Client: Which surface of the target, a DUF211 domain-containing protein, does this 63-residue minibinder cover?

Target: MADVRRIVLDVLIPHDPSLLEFTDRIAEVDGVGGATATVVELDEDVQNLTVAVEGQRLEYEAIEATIEDLGGTIHSVDQVACGERVVERRPTPQDG

Starting binder: SISMLVTFYAEDEEDYDDIIEEVRRILRNYSKEQREEFERKLRELLEEAKKNGGRMSEPISVN

Predicted starting complex, target first:
Amino acid sequence: MADVRRIVLDVLIPHDPSLLEFTDRIAEVDGVGGATATVVELDEDVQNLTVAVEGQRLEYEAIEATIEDLGGTIHSVDQVACGERVVERRPTPQDG
Amino acid sequence: SISMLVTFYAEDEEDYDDIIEEVRRILRNYSKEQREEFERKLRELLEEAKKNGGRMSEPISVN
Repeated sequence: MADVRRIVLDVLIPHDPSLLEFTDRIAEVDGVGGATATVVELDEDVQNLTVAVEGQRLEYEAIEATIEDLGGTIHSVDQVACGERVVERRPTPQDG
Repeated sequence: SISMLVTFYAEDEEDYDDIIEEVRRILRNYSKEQREEFERKLRELLEEAKKNGGRMSEPISVN
């Protein structure tokens, strides 16, 4: 199964809640191992952020819902990384 | 418009279906035409990836 491991978003948020609170709330979503928000532009009314979310099995809809609950808007999804690593080891070395 | 870097590592066709399904969820709020065009391009990249060991990282753009 190819799980989503990284999503990078372009997000607009109001100034309340704070950036720290916003980032912390995203990091609390099930499947999220970490979240980083980088401010691209600030103006009086909104902040434009790049939000990188990483984890083992991300659920985009849960991340989206969290952002919207905090008053944010996803302007675009700039990156998605999916992958299933070969986690099982074959006992025969010739496979390798 | 859609402009997205898609990175994947997939070894079999079950993984390809999973990737497409996840992308459909991400893009569900885009127009039907944009979603269909993006998916068509993604399927082409997945077919290319089969020839190259199932790994790819490529930008996809749709108007």

Consultant: It covers the target's strand around Val77 to Cys82, the following loop, the N-terminus and part of a helix. The binder's first strand pairs with that target strand through backbone hydrogen bonds, while its first helix lies across the target's Ala2, Val4, Tyr60 and Val80. All structures and outcomes here are computed, with each mutation judged by a predicted interface score rather than by experiment. Each design is compared with the template, the best binder so far.

Client: What happens with leucine 5 to arginine and glutamate 11 to alanine?

Consultant: Predicted binding is about the same, so the template stays. Arg5 loses leucine's packing against the target's Gln79 but keeps the backbone hydrogen bonds to Asp78 and Val80, which need no particular side chain. Neither residue at binder position 11 makes steady contact.

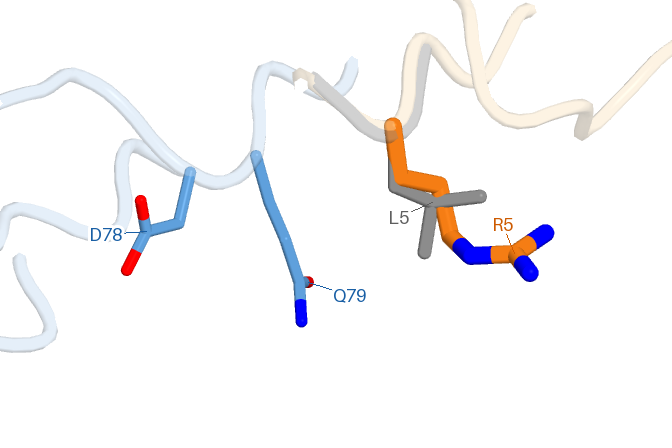
Leucine 5 to arginine, with the old side chain gray, the new one orange and the target's Asp78 and Gln79 blue. Only one of the repeated predictions is pictured each time, with dashes for its possible hydrogen bonds; a bond that most other predictions lack is treated as absent in the text.

Client: And threonine 7 to leucine with asparagine 29 to tyrosine?

Consultant: That design is inferior by the score. In the template, Thr7 rests on the target's Ala81, and Asn29 hydrogen-bonds to its Glu64. The variant cannot be placed reliably, so its contacts are unknown.

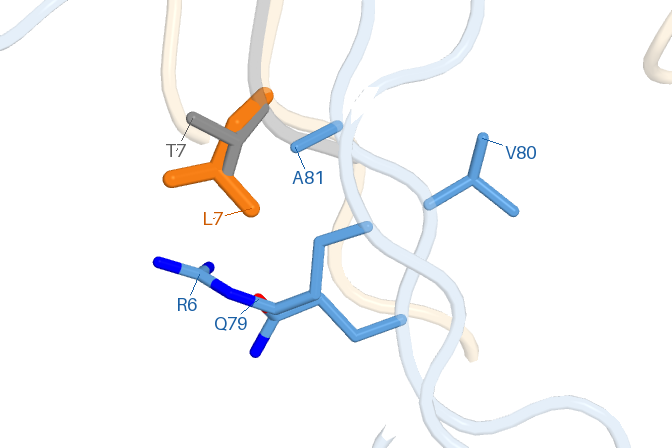
Threonine 7 to leucine, beside the target's Arg6, Gln79, Val80 and Ala81.

Client: What about methionine 4 to arginine and leucine 5 to methionine?

Consultant: They are predicted to weaken binding greatly. The binder's Met4 lies against the target's Val77, Gln79 and Val80. A charge may suit that largely nonpolar patch poorly, though there is no dependable structure to show it.

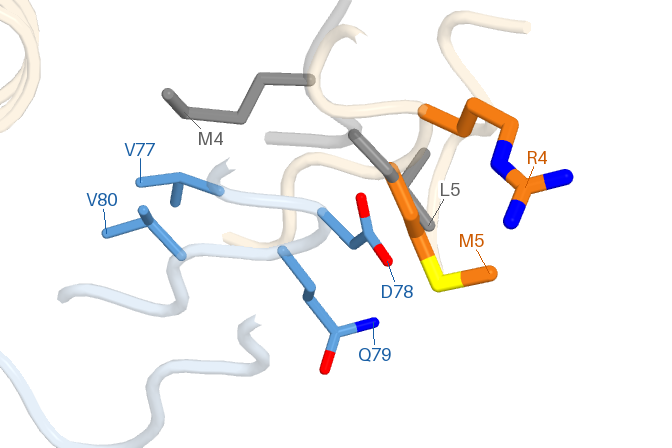
Methionine 4 to arginine and leucine 5 to methionine, along the target's Val77 to Val80.

Client: How do phenylalanine 8 to tyrosine and aspartate 15 to glutamate fare?

Consultant: This design is predicted to bind far more weakly. The template's Phe8 touches the target's Cys82, and its Asp15 hydrogen-bonds to the backbone of the target's Met1. An added hydroxyl or a longer acid might disturb that fit, but the variant's placement is uncertain.

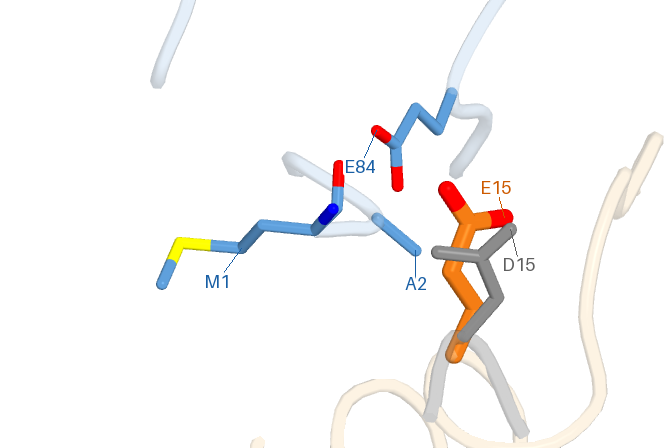
Aspartate 15 to glutamate, overlaid on the earlier pose near the target's Met1, Ala2 and Glu84.

Client: What does glutamate 22 to isoleucine do?

Consultant: It is predicted to strengthen binding greatly, and this design becomes the template. Glu22, on the binder's helix, lies against the target's Val4; isoleucine keeps that contact and also reaches Cys82. A branched hydrocarbon probably suits this nonpolar surface better than a carboxylate, which is costly to shield from water.

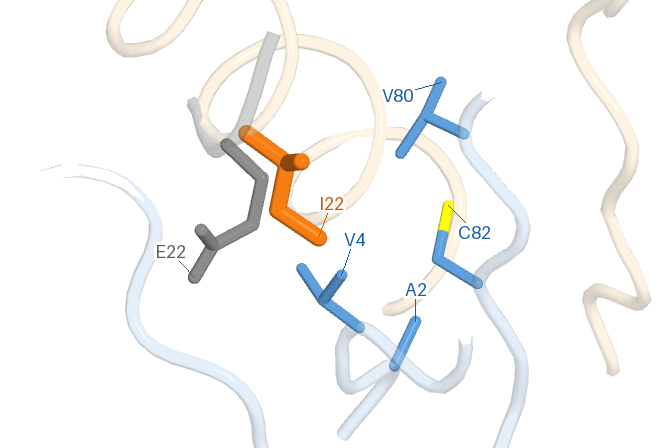
Glutamate 22 to isoleucine, among the target's Ala2, Val4, Val80 and Cys82.

Client: How about methionine 4 to isoleucine, leucine 5 to glycine and arginine 25 to glutamate?

Consultant: By the score, that is far inferior. No reliable pose emerges, and any of the three could contribute. Isoleucine reshapes the side chain facing the target's Val77 and Val80, glycine tends to destabilize strands, and glutamate reverses a charge that forms salt bridges with the target's Glu59 and Glu61.

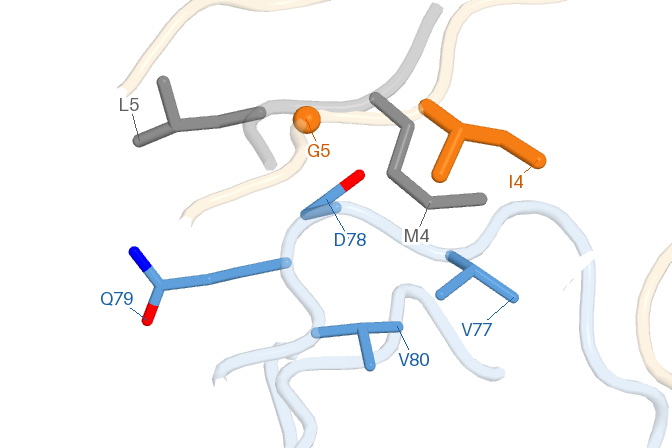
Methionine 4 to isoleucine and leucine 5 to glycine, beside the target's Val77 to Val80.

Client: And methionine 4 to asparagine with glutamate 11 to asparagine?

Consultant: Much weaker binding is predicted. The template's Met4 covers the target's Val77 to Val80, while its Glu11 sits against the target's like-charged Glu84. The new contacts are unresolved, but a short polar residue seems a poor substitute for methionine.

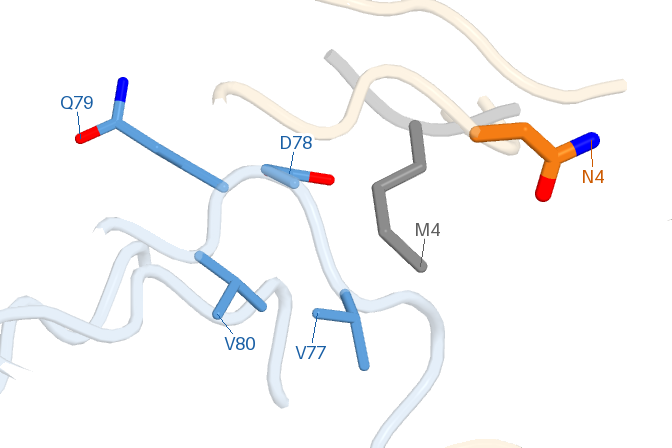
Methionine 4 to asparagine, facing the target's Val77 to Val80.

Client: What comes of glutamate 11 to lysine and arginine 28 to lysine?

Consultant: The design is superior by the score, and both mutations enter the template. In a binder loop, Lys11 replaces a like-charge encounter with a salt bridge to the target's Glu84. Lys28 keeps arginine's bridge to the target's Glu64 but loses its packing against Glu61. The charge reversal may help, though its share is not isolated.

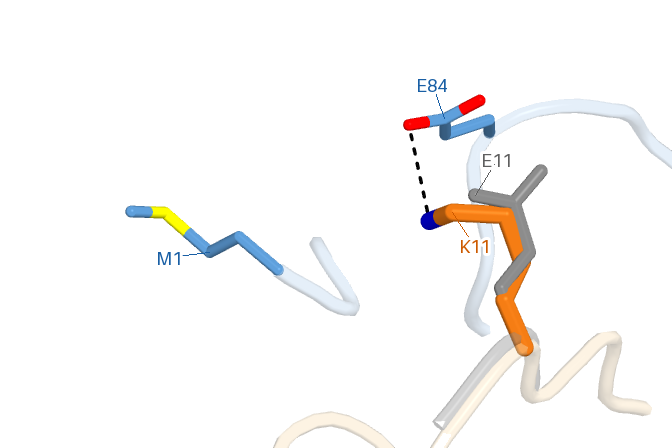
Glutamate 11 to lysine near the target's Met1 and Glu84, with the old binder overlaid on the new pose.

Client: What about serine 3 to histidine, valine 6 to isoleucine and lysine 11 to asparagine?

Consultant: Together they are predicted to weaken binding. Asn11 trades the salt bridge with the target's Glu84 for a hydrogen bond, and Ile6 only grazes the target's Val80, where valine packs. His3, like serine, hardly meets the target. The cost could lie in packing, charge or both.

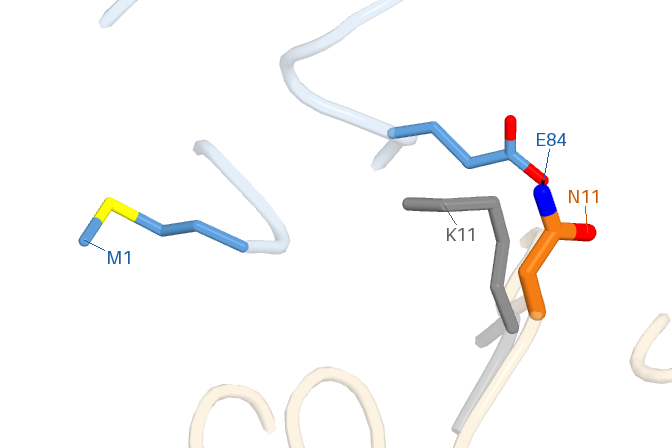
Lysine 11 to asparagine, near the target's Met1 and Glu84.

Client: And lysine 11 to glutamate with aspartate 18 to glutamate?

Consultant: The score is essentially unchanged, and the template stays. Glu18 keeps the hydrogen bond to the backbone of the target's Ala2 but loses the packing there. Glu11 gives up the salt bridge to the target's Glu84, suggesting that this bridge is dispensable.

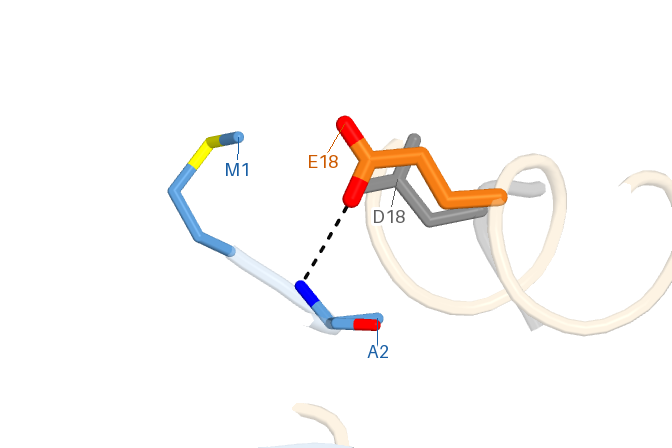
Aspartate 18 to glutamate, beside the target's Met1 and Ala2.

Client: How does leaving everything else alone and changing leucine 5 to lysine turn out?

Consultant: It is predicted to bind about as tightly, and is not adopted. Lys5 retains the backbone bonds to the target's Asp78 and Val80 and still leans on Gln79, its long stem plausibly standing in for leucine.

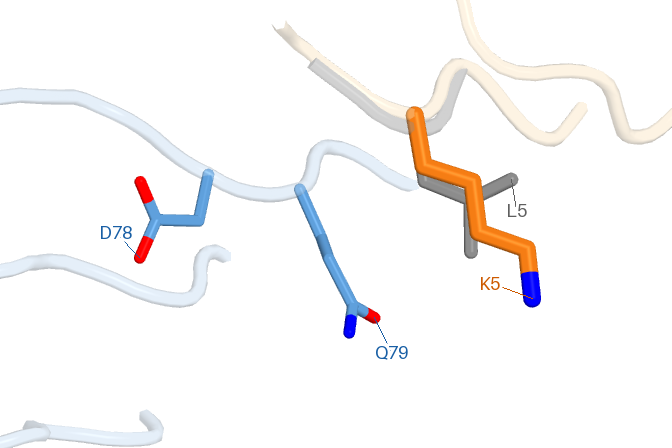
Leucine 5 to lysine, next to the target's Asp78 and Gln79.

Client: What of threonine 7 to methionine, aspartate 15 to valine and tyrosine 30 to phenylalanine?

Consultant: That combination is far inferior by the score. Val15 still touches the target's Met1 and Ala2 but loses aspartate's hydrogen bonds to their backbone, a plausible cost. Met7 keeps the strand pairing and adds contact with the target's Gln79, while Phe30 loses a faint touch on its His75. The binder's Val6 packing and Lys11 salt bridge also disappear.

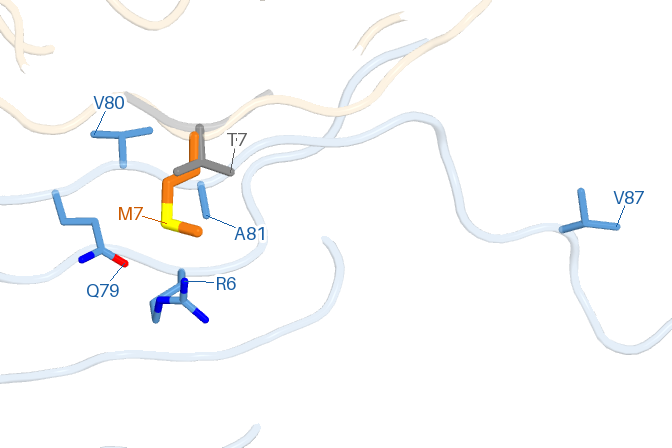
Threonine 7 to methionine, among the target's Arg6, Gln79, Ala81 and Val87.

Client: And serine 3 to asparagine?

Consultant: Predicted binding hardly moves, so serine stays. Both small polar side chains merely brush the target's Val77 and Asp78.

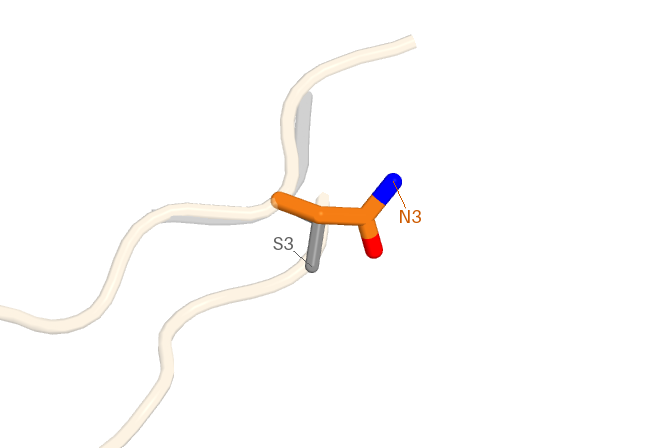
Serine 3 to asparagine, with no target residue close enough to draw.

Client: What follows from isoleucine 22 to tryptophan, isoleucine 26 to leucine and lysine 28 to arginine?

Consultant: They are predicted to weaken binding sharply. Trp22 still meets the target's Val4 but exchanges Cys82 for Glu59. Leu26 preserves the contacts with the target's Tyr60, Val77 and Val80, and Arg28 the bridge to its Glu64. The bulky ring is the likeliest cause, although no design isolates it.

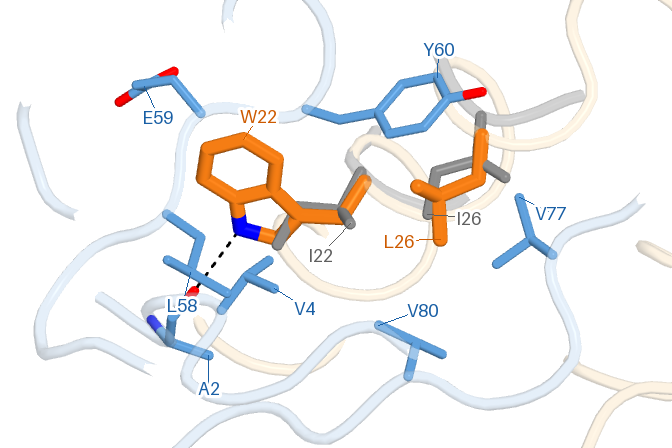
Isoleucine 22 to tryptophan and isoleucine 26 to leucine, near the target's Val4, Glu59, Tyr60, Val77 and Val80.

Client: How about lysine 11 to tyrosine?

Consultant: The design is predicted to bind much more weakly. Tyr11 still lies against the target's Glu84, without the salt bridge. Since the design with glutamate here loses that bridge harmlessly, the contacts do not explain so large a drop.

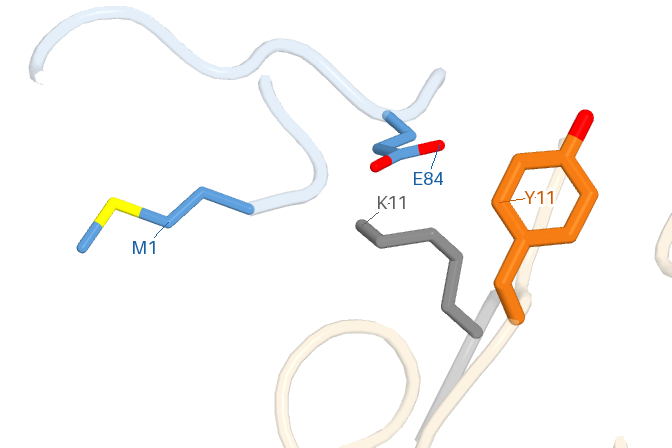
Lysine 11 to tyrosine, beside the target's Met1 and Glu84.

Client: And phenylalanine 8 to tyrosine, lysine 11 to isoleucine and aspartate 15 to serine?

Consultant: By the score, this is greatly inferior. Ser15 loses the hydrogen bonds to the target's Met1 and Ala2, and Tyr8 scarcely reaches its Cys82. Ile11 touches the target's Gly83 and Glu84 but cannot form a salt bridge. A looser hold on the target's N-terminus may be part of the reason.

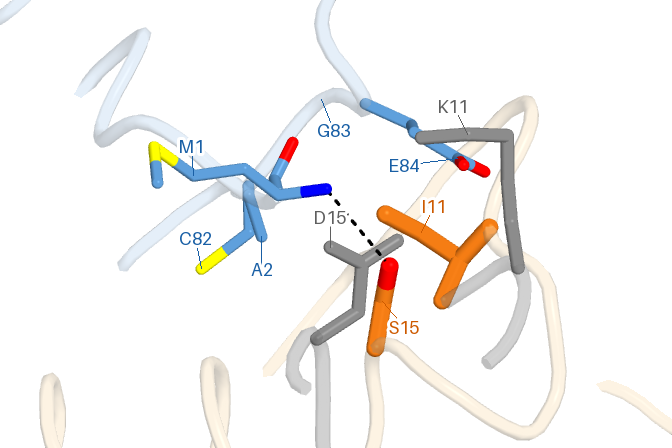
Aspartate 15 to serine and lysine 11 to isoleucine, near the target's Met1, Ala2 and Cys82 to Glu84.

Client: What about threonine 7 to glutamate, aspartate 12 to serine and isoleucine 19 to leucine?

Consultant: This design is predicted to bind more tightly and becomes the template. Glu7 keeps threonine's backbone pairing and contact with the target's Ala81. Leu19 holds the target's Cys82 but releases Ala2, and binder position 12 still has no steady contact. The binder's Tyr9 gains packing against the target's Gly83 and Arg85, while its Phe8 packing and Lys11 bridge are lost. These mixed changes single out no cause.

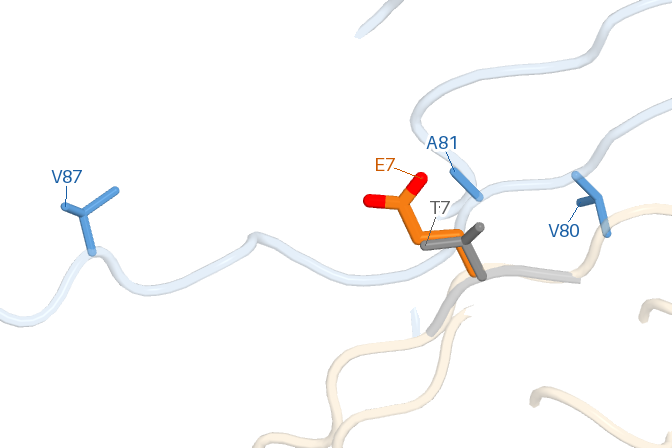
Threonine 7 to glutamate, beside the target's Val80, Ala81 and Val87.

Client: How do methionine 4 to asparagine and aspartate 18 to leucine fare?

Consultant: They are predicted to weaken binding severely. There is no trustworthy pose, but asparagine probably cannot cover the target's Val77 and Val80 as methionine does, and leucine's side chain cannot replace aspartate's hydrogen bond to the target's Ala2.

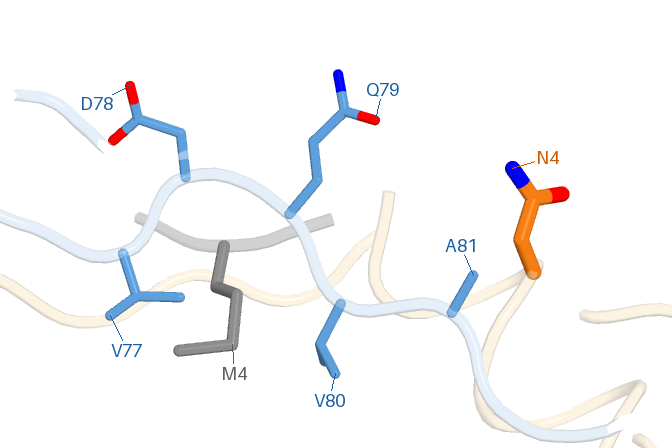
Methionine 4 to asparagine, overlaid on the earlier pose along the target's Val77 to Ala81.

Client: And serine 57 to arginine?

Consultant: It is level with the template by the score, and is not kept. This position, on the binder's second strand, makes no steady target contact with either side chain.

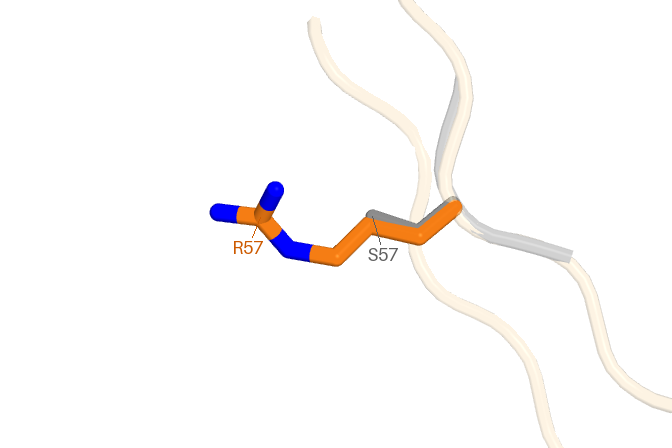
Serine 57 to arginine, with no target residue near enough to show.

Client: Which design is best overall?

Consultant: The one combining threonine 7 to glutamate, glutamate 11 to lysine, aspartate 12 to serine, isoleucine 19 to leucine, glutamate 22 to isoleucine and arginine 28 to lysine. It has a confidently modelled interface and is predicted to bind far more tightly than the start.

Its sequence: SISMLVEFYAKSEEDYDDLIEIVRRILKNYSKEQREEFERKLRELLEEAKKNGGRMSEPISVN

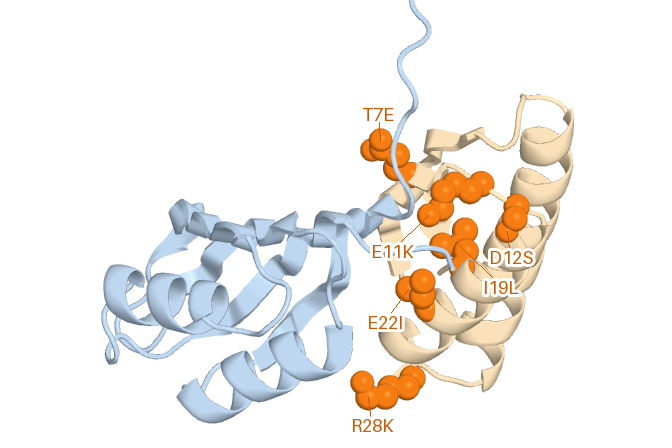
The whole final complex, with the target pale blue, the binder pale orange and side chains that differ from the start as orange spheres.

Client: So what does this target want from a binder?

Consultant: The predictions favor a strand whose positions 5, 7 and 9 pair with the backbone of the target's Asp78, Val80 and Cys82, with charged side chains tolerated at 5 and 7. Beside it, they favor nonpolar binder residues, Met4, Val6, Leu19, Ile22 and Ile26, over the target's Val4, Tyr60, Val77, Val80 and Cys82. The binder's Ile22 is the only gain traced to a single mutation.

At the edges, they favor Asp15 and an acid at binder position 18 to hydrogen-bond with the target's N-terminal backbone, plus a basic residue at 28 facing the target's Glu64. They disfavor tyrosine at binder position 11. They also argue against tryptophan at 22, tyrosine at 8 and replacing the binder's Met4 or Asp15, although that evidence comes only from combined mutations.